User: An aspartate juts from a helix at this site, with methionine, lysine and leucine nearby. The target is a gene transfer agent family protein from Sphingomonadaceae, possibly one domain of it, and the binder is a nanobody.

Target: MQTHRDIDFGDGTYTFRLTMAGIIAIEEKCNARIGAVHRHLLAGRYANEKADFGYSLEGDYGAVELLEICRQGLIGGGAGFSDGREIKMSDYLATHLVRTYLHPENGNPLMKAWDLATAIVQACVIGYEPEVEAQKKSQPRRKTKARTGTAGARS

Starting nanobody: QVQLVESGGGLVQAGDSLTLSCAASGRTSIIEEAGWFRQHPGKEREFVASINLKWGFAYYADSVKGRFTISRDDVKNMVYLQMNSLKPEDTAVYYCAAAGHGYLGVLEGEYDYWGQGTQVTVSS

Backbone model:
């Protein structure tokens, strides 16, 4: 069972993992339980075949949730690889990466953080075993999740 | 309303490299994520790699990390899987998949559109 992801992000590949300390930090900062944070991330991710919008207007995520999830994910992951070098993660570096690559004032539409935070929390809350997925029967649900259209794709 | 067509499969020797391509057509503006899955002989389909098409986030199965690279060409509506240092255990039918989410799904059920598959055979 895995609860972490190694994701190409910003200037390299970074491990994202929410530890219990990270989860508690998110809950305190957001004044919300992790289950509610997870629901906020999934809200508004519908298939959009009938609507004229390329994205759902029913999104319920908050900027604090998105950015703190990503920051705590980097801290709990503890490592990365950038410019041919192994990186040891720190609170300072995690804050710097989030500011540089996810803050809107640096040219990052907030939907970028939304997509990344969802990847991190899905691994934390649901978990998965990529090597065992081939042994599972097809999932009974066809996830017609909310679709992010092109409205947030470029800034 | 989205069609995916894989190409680039074939027979190669262990240690060789191979590039798979996935061409998307139709209403491609609704696609936010692409992935590669593979099916070994006699086994169920397994996740290989995924990429968020808007931001370039990518995720890899442990068995291919460091050897495979997923990439995109937004102008051509193409997704690629560069496979280096191929091993006989990489022998499988490789499938391109796409979805309207961008959170790097690893489950078949998270992908709505699928290609027909392309065979990759790595001889020892």
């Amino acid at each position: 069972m895995q609860t972490h992801r190694d994701i190409d992000f910003g200037d390299g590949t970074y491990t994202f993992r929410l530890t219990m300390a990270g989860i508690i930090a998110i809950e305190e900062k957001c004044n919300a339980r992790i289950g509610a944070v997870h629901r906020h991330l999934l809200a508004g991710r519908y298939a959009n075949e009938k609507a004229d919008f390329g994205y759902s207007l029913e999104g319920d995520y908050g900027a604090v949730e998105l950015l703190e999830i990503c920051r705590q994910g980097l801290i709990g992951g503890g490592a990365g690889f950038s410019d041919g070098r192994e990186i040891k993660m720190s609170d300072y570096l995690a804050t710097h990466l989030v500011r540089t690559y996810l803050h809107p004032e640096n040219g990052n539409p907030l939907m970028k953080a939304w997509d990344l935070a969802t990847a991190i929390v899905q691994a934390c809350v649901i978990g998965y075993e990529p090597e065992v997925e081939a042994q599972k029967k097809s999932q009974p649900r066809r996830k017609t999740k909310a679709r992010t259209g092109t409205a947030g794709a470029r800034s | 309303q989205v069609q995916l067509v894989e190409s680039g499969g074939g027979l190669v020797q262990a240690g060789d490299s191979l590039t798979l391509s996935c061409a998307a057509s139709g209403r491609t503006s609704i696609i936010e994520e692409a992935g590669w899955f593979r099916q070994h002989p006699g086994k169920e389909r397994e996740f290989v790699a995924s990429i968020n098409l808007k931001w370039g986030f990518a995720y890899y199965a442990d068995s291919v990390k460091g050897r495979f690279t997923i990439s995109r060409d937004d102008v051509k509506n193409m997704v690629y899987l560069q496979m280096n240092s191929l091993k006989p255990e990489d022998t499988a039918v490789y499938y391109c998949a796409a979805a309207g989410h961008g959170y790097l799904g690893v489950l078949e059920g998270e992908y709505d559109y699928w290609g027909q598959g392309t065979q990759v055979t790595v001889s020892s």

How do they meet?

Model: All structures and shifts in binding here come from computation, not experiment. Numbering runs sequentially along each chain, with no antibody scheme. The nanobody's CDR2 hydrogen-bonds to that aspartate, target Asp115, and pairs backbones with Asp8 on a neighbouring strand. CDR3 reaches target Arg5, Arg45, Thr118 and Ala119.

User: What happens with p.Ala58Lys/p.Gly100Arg/p.Tyr103Trp/p.Val106Thr?

Model: This design ranks better and becomes the current lead. In CDR3, Trp103 keeps the tyrosine's contacts, adds target Leu42 and Tyr46, and gains a backbone hydrogen bond to Arg5, suggesting room for a larger ring. Lys58 preserves CDR2's pairing with target Asp8. Arg100 only grazes the target, and Thr106 loosens the valine's contact with target Tyr128. The pose shifts and salt bridges form elsewhere, so no single change earns the credit.

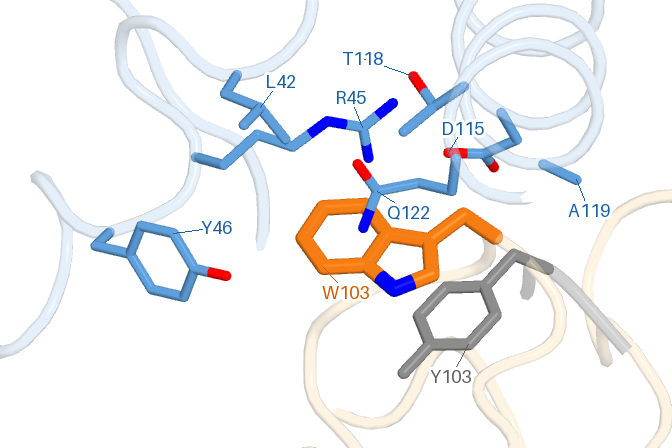
Position 103 with p.Tyr103Trp near target Leu42, Arg45 and Tyr46, with the old side chain gray, the new one orange and target residues blue. Here and below, any dashes link polar atoms that lie close in one sampled model; only those that persist from model to model count as bonds in the text.

User: And p.Asn52Lys/p.Tyr59Glu/p.Gly102Leu/p.Glu110Trp?

Model: It ranks far worse, with no dependable placement. In the current lead, CDR2's Asn52 hydrogen-bonds to target Asp115, and Tyr59 lies against Arg5 and Tyr128. CDR3's Gly102 and Glu110 merely brush the target. Losing the ring or crowding Asp115 could be responsible, but the changes cannot be separated.

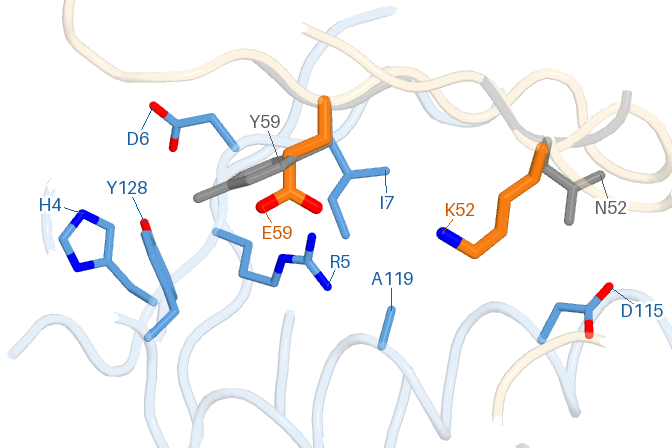
The changes p.Tyr59Glu/p.Asn52Lys, overlaid on the earlier pose near target Arg5, Tyr128 and Asp115.

User: How does p.Asn52Thr/p.Lys54Arg/p.Leu104Tyr fare?

Model: The modelled interface deteriorates sharply, and the pose becomes uncertain. CDR3's Leu104 normally rests on target Ile7 while its backbone bonds to Arg5, and tyrosine may be too bulky there. Threonine might also miss Asn52's bond to target Asp115. CDR2's Lys54 has little contact to lose.

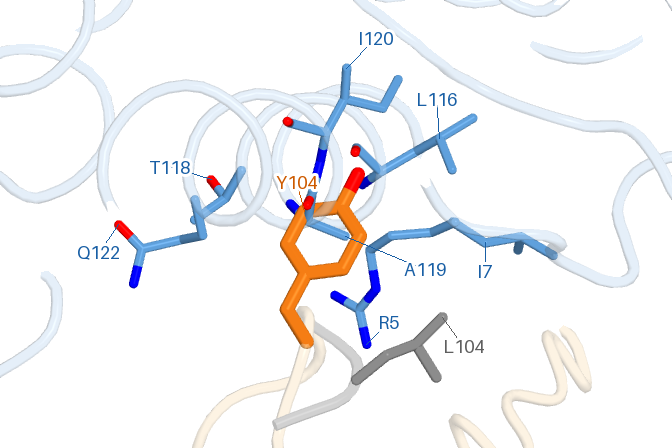
The change p.Leu104Tyr, superimposed on the earlier pose beside target Arg5, Ile7 and Leu116.

User: What about p.Arg27Lys/p.Phe57Val/p.Tyr59Lys?

Model: This design ranks much worse and cannot be placed reliably. It removes both CDR2 rings facing the strand: Phe57, nestled among target Ile7, Phe9, Lys112 and Leu116, and Tyr59. Valine probably underfills that hollow, while Lys59 would bring positive charge toward target Arg5. Whether CDR1's Lys27 keeps the arginine's salt bridge to target Asp52 is unknown.

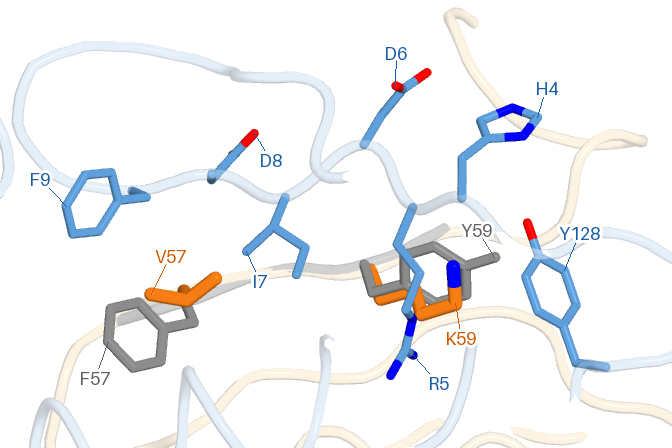
The changes p.Phe57Val/p.Tyr59Lys, overlaid on the earlier pose by target Arg5, Ile7, Phe9 and Tyr128.

User: What does p.Tyr59Phe do?

Model: The modelled interface improves, making this the current lead. Without its hydroxyl, the ring gives up the hydrogen bond to target Tyr128, but still lies against Arg5 and Tyr128 and adds Asp6 as the pose adjusts. The ring's fit apparently matters more than that bond.

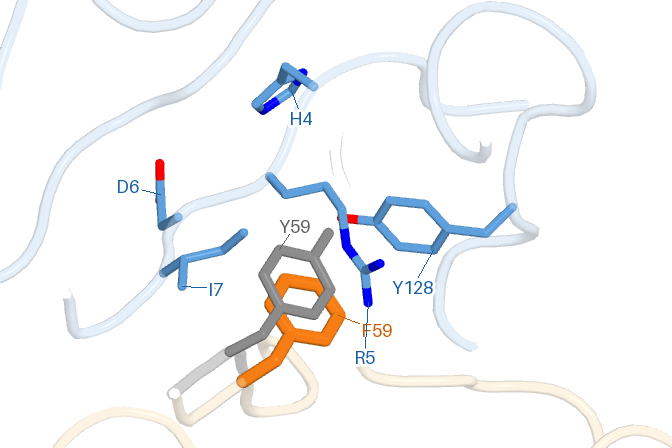
The change p.Tyr59Phe beside target Arg5, Asp6 and Tyr128.

User: And p.Asn52Asp/p.Gly56Tyr/p.Phe59Tyr?

Model: It ranks far worse, and its placement is unresolved. Asp52 would set a negative charge against target Asp115, replacing a hydrogen bond with likely repulsion. Tyr56 adds bulk where CDR2's glycine skims target Asp8. Tyr59 is compatible with a clear pose in earlier designs, so the other two are likelier causes.

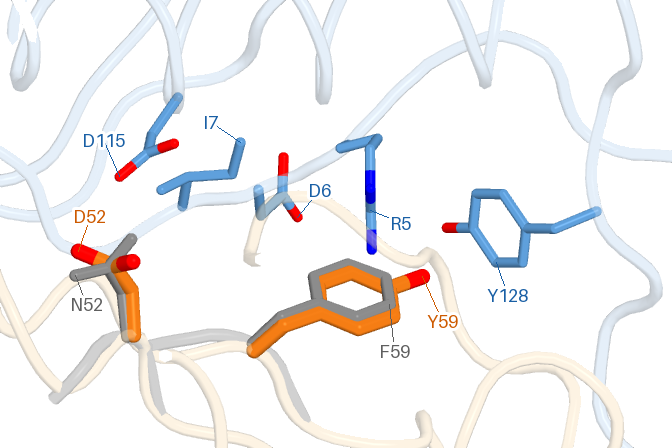
The changes p.Phe59Tyr/p.Asn52Asp, laid over the earlier pose near target Arg5, Tyr128 and Asp115.

User: How about p.Glu32Phe?

Model: This ranks better and takes over as the current lead. CDR1's glutamate sits close to the similarly charged target Asp115, whereas phenylalanine settles against Gly54 and Tyr55 in a target loop. Relieving repulsion and adding a nonpolar contact plausibly both help.

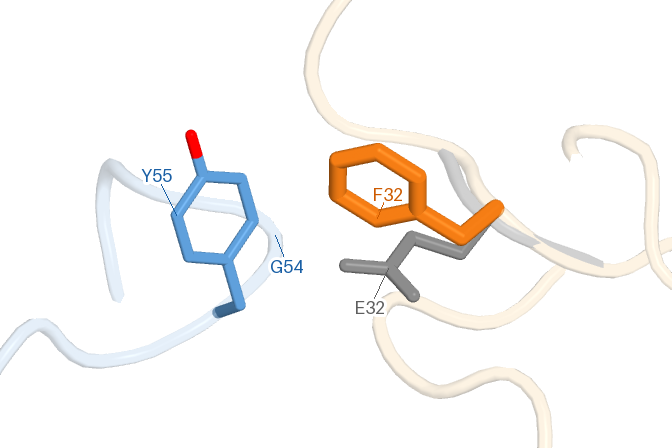
The change p.Glu32Phe by target Gly54 and Tyr55, with the old binder laid onto the new pose.

User: What comes of p.Ala99Gly?

Model: The ranking is essentially unchanged, so the current lead stays. The pose moves, but neither residue at this CDR3 position makes lasting contact with the target.

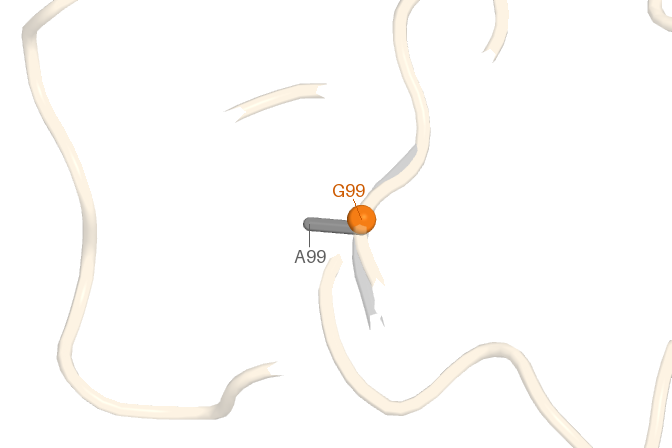
The change p.Ala99Gly, with the old binder laid onto the new pose and no target residue near enough to draw.

User: And p.Trp55Glu?

Model: The modelled interface deteriorates severely, leaving no trustworthy pose. CDR2's Trp55 spreads across target Pro109, Met111, Lys112 and Asp115, and hydrogen-bonds to that aspartate. Glutamate offers neither the broad surface nor the donor, and probably repels Asp115 too.

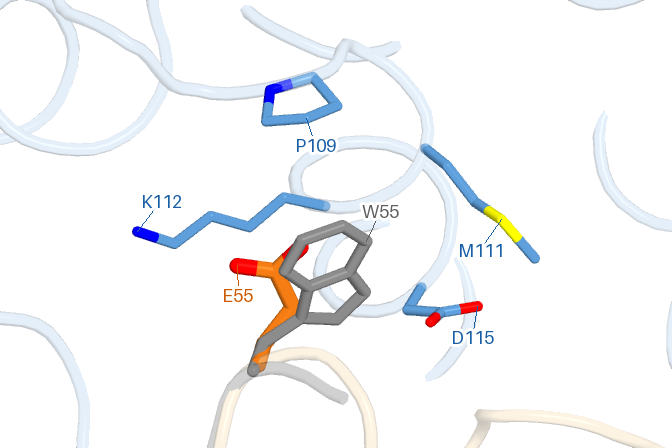
The change p.Trp55Glu, overlaid on the earlier pose among target Pro109, Met111, Lys112 and Asp115.

User: What about p.Trp103Pro?

Model: That design ranks worse. Proline retains the backbone bond to target Arg5 and contact with Thr118 and Ala119, but loses Leu42 and Arg45. The pose shifts and binder His101 picks up target Arg45, which apparently does not make up for the large ring.

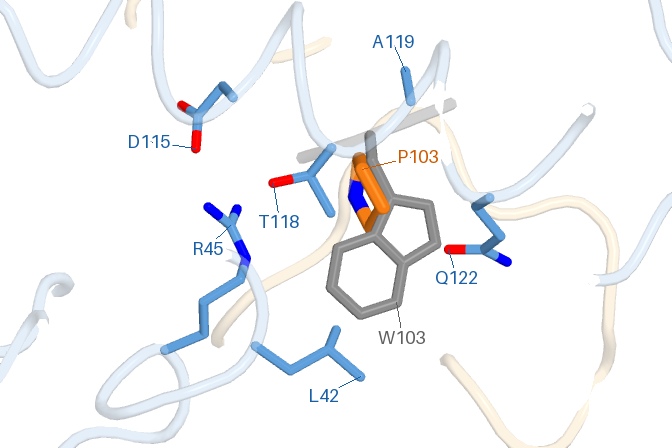
The change p.Trp103Pro near target Leu42, Arg45, Thr118 and Ala119.

User: How does p.Ala99Gly/p.Gly105Ser/p.Glu108Ala do?

Model: It ranks better, and all three changes pass into the current lead. None of these CDR3 positions holds steady contact with the target before or after, so contacts do not explain the gain. The pose shifts, perhaps through altered loop shape or charge. Gly99 alone makes little difference, which points to the other changes or the combination.

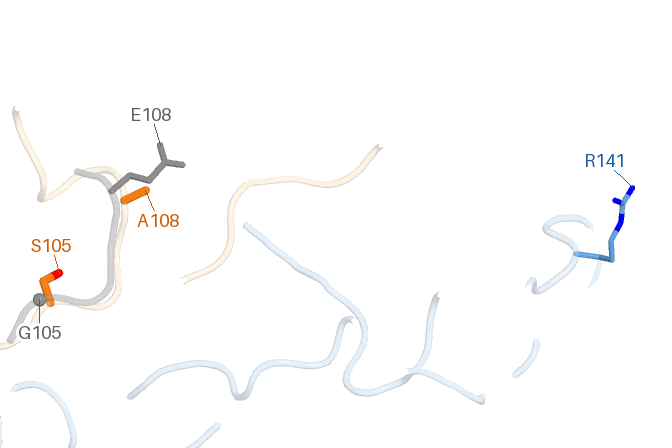
The changes p.Glu108Ala/p.Gly105Ser, with target Arg141 drawn.

User: And p.Phe57Gln?

Model: The design ranks far worse, with no settled pose. Phe57 now lies against target Phe9, Leu116 and Lys112. A polar, flexible glutamine is probably a poor filler for this largely greasy hollow, and here no other change shares the blame.

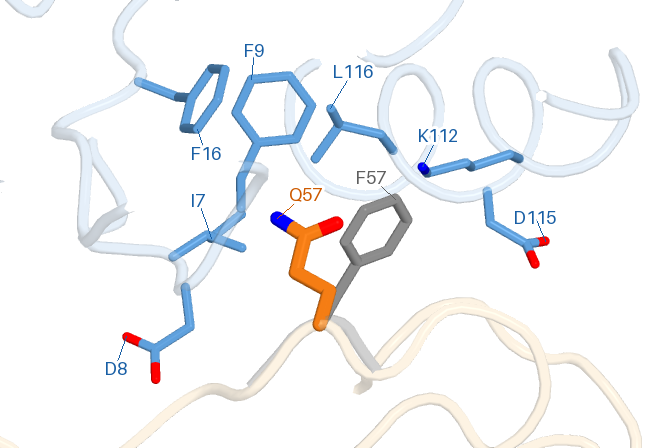
The change p.Phe57Gln, superimposed on the earlier pose by target Phe9, Lys112 and Leu116.

User: What happens with p.Phe32Gln/p.Phe59Tyr/p.Trp103Tyr?

Model: The modelled interface deteriorates. Gln32 hydrogen-bonds to the backbone of target Gly54 but loses the phenylalanine's current contacts, Tyr55 and Met111. Tyr59 regains its bond to target Tyr128, and Tyr103 trades target Arg45 for Gln122. In the shifted pose, binder Arg100 also forms a salt bridge with target Glu49. Taken together, the new polar links seem not to repay the lost ring contacts.

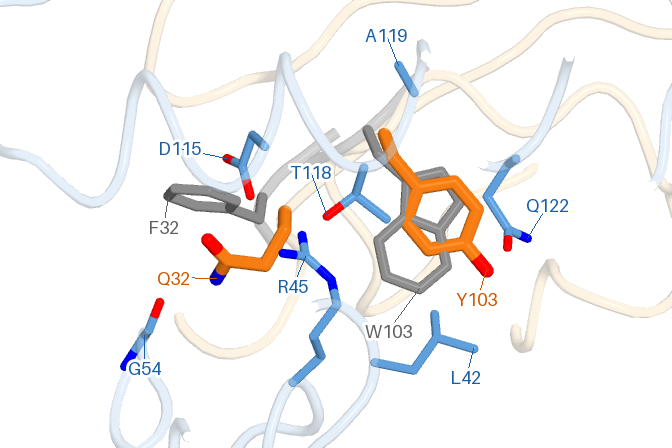
The changes p.Trp103Tyr/p.Phe32Gln near target Arg45, Gln122 and Gly54.

User: What does p.Trp55Met give?

Model: It ranks much worse, and the nanobody's position becomes unclear. Methionine is hydrophobic, but lacks both the flat ring covering target Pro109, Met111 and Lys112 and the NH that bonds to Asp115. Greasiness alone seems insufficient.

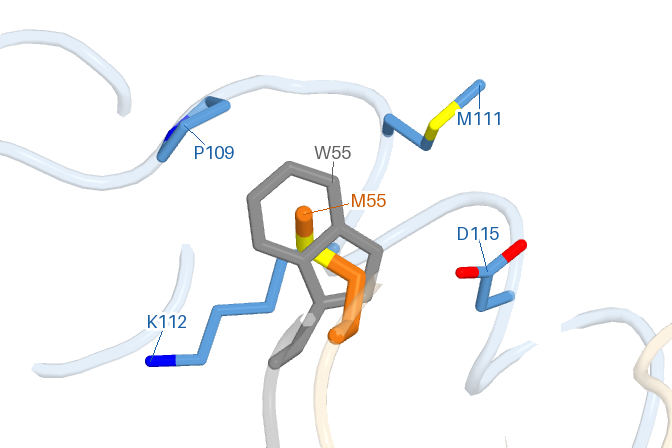
The change p.Trp55Met among target Pro109, Met111, Lys112 and Asp115.

User: And p.Arg27Tyr/p.Arg100Tyr/p.Gly102Glu?

Model: The modelled interface deteriorates greatly, with no reliable pose. Tyrosine cannot reproduce Arg27's salt bridge to target Asp52, and may lose its bond to the Ala51 backbone. Glu102 would add bulk and negative charge near target Asp115. Arg100 only skims target Asn48 and Glu49, though any of these changes could contribute.

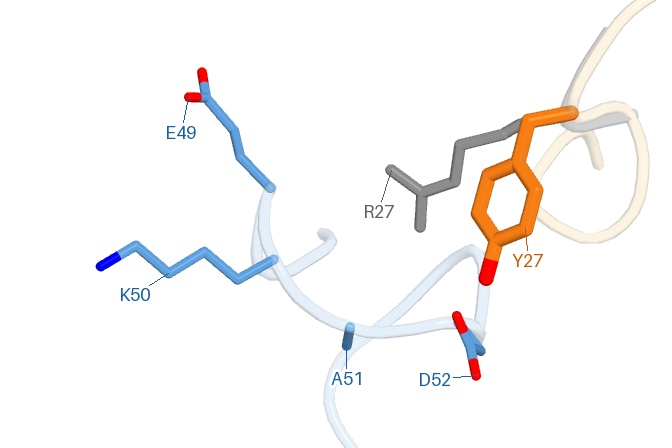
The change p.Arg27Tyr, overlaid on the earlier pose near target Ala51 and Asp52.

User: How about p.Ile30Asp/p.Trp55Asn/p.Arg100Ile?

Model: This one ranks far worse and has no convincing placement. Asparagine can donate a hydrogen bond but cannot cover Trp55's patch, and the other replacements there suggest that this loss could suffice. Aspartate also removes CDR1's nonpolar contact between Ile30 and target Phe53, while Ile100 drops a positive charge near target Glu49.

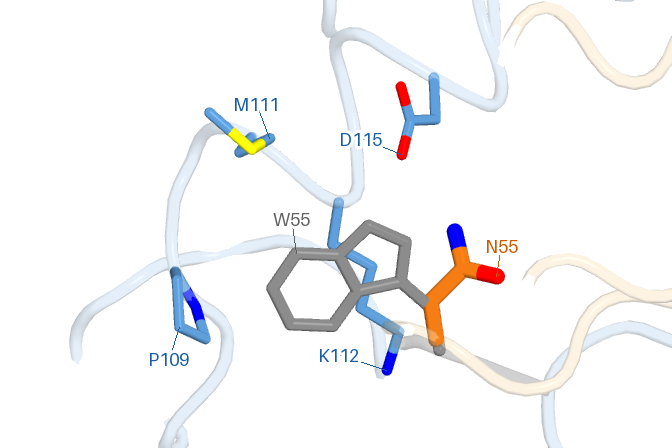
The change p.Trp55Asn, laid over the earlier pose by target Pro109, Met111, Lys112 and Asp115.

User: What about p.Ser29Lys?

Model: It ranks about the same, and the current lead stands. CDR1's serine brushes target Asp52, Phe53 and Gly54. In a shifted pose, lysine brushes only Gly54 and forms no salt bridge with the nearby aspartate.

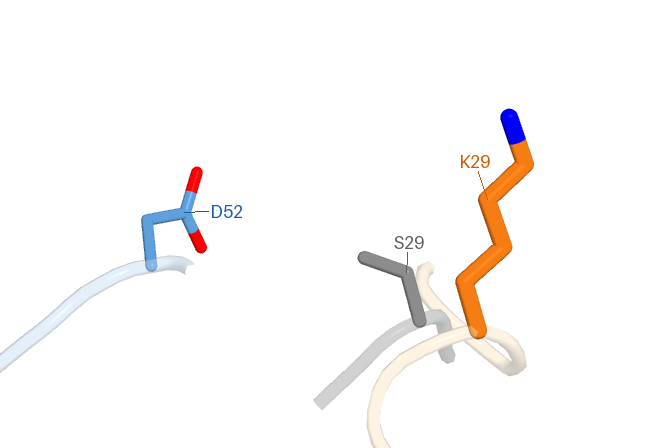
The change p.Ser29Lys near target Asp52.

User: And p.Gly102Ala?

Model: The design ranks far worse. Glycine lies lightly beside target Arg45 and Asp115, whereas alanine presses against Asp115 and the pose shifts. Even a methyl group may crowd the aspartate, or CDR3 may need glycine's backbone freedom. Either reading fits the poor showing of the designs carrying leucine or glutamate here.

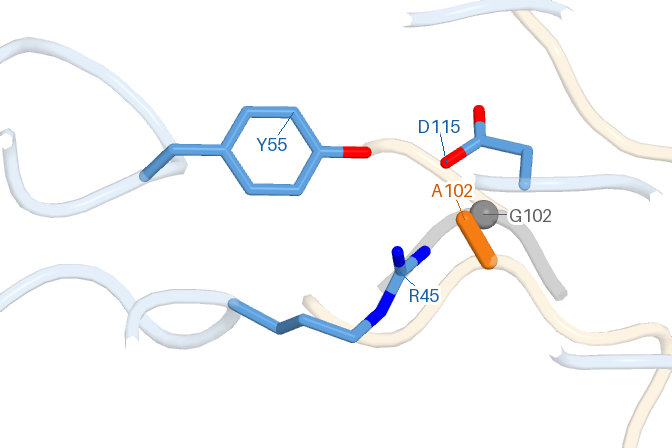
The change p.Gly102Ala near target Arg45, Tyr55 and Asp115.

User: Which design comes out best overall?

Model: The current lead, carrying p.Glu32Phe/p.Ala58Lys/p.Tyr59Phe/p.Ala99Gly/p.Gly100Arg/p.Tyr103Trp/p.Gly105Ser/p.Val106Thr/p.Glu108Ala. It ranks far better than the start, and its interface is predicted with confidence.

Final nanobody: QVQLVESGGGLVQAGDSLTLSCAASGRTSIIFEAGWFRQHPGKEREFVASINLKWGFKFYADSVKGRFTISRDDVKNMVYLQMNSLKPEDTAVYYCAAGRHGWLSTLAGEYDYWGQGTQVTVSS

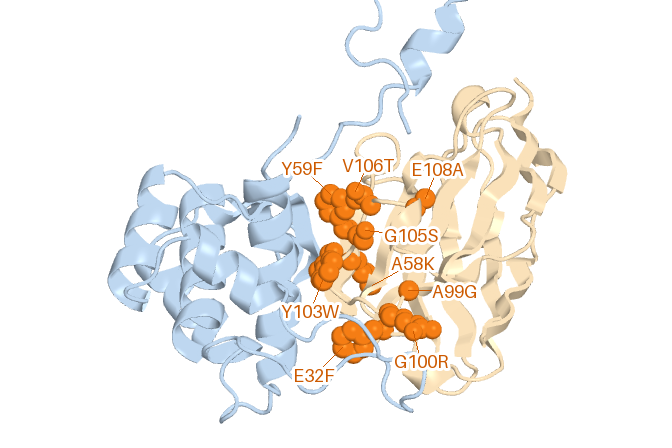
The whole final complex, with the target pale blue, the binder pale orange and side chains that differ from the start as orange spheres.

User: What does this target want from a binder?

Model: The predictions favor aromatic side chains arranged around target Asp115. Binder Trp55 covers the neighbouring patch and bonds to the aspartate, Phe57 fills the hollow by target Phe9 and Leu116, and Gly102 leaves room. Phenylalanine suits position 32, against target Tyr55 and Met111, and position 59, against target Arg5 and Tyr128. Position 103 appears to want a large ring that reaches target Arg45.

Backbone bonds from binder 58 to target Asp8, and from 103 and 104 to target Arg5, secure the strand. Binder Asn52, Leu104, Ile30 and Arg27 look worth keeping, although none is tested alone, as does the framework salt bridge from Lys65 to target Asp6.

The predictions disfavor acidic groups near target Asp115, any side chain at binder 102, and trading the rings at 55, 57 or 103 for smaller or polar residues, even where a new hydrogen bond appears.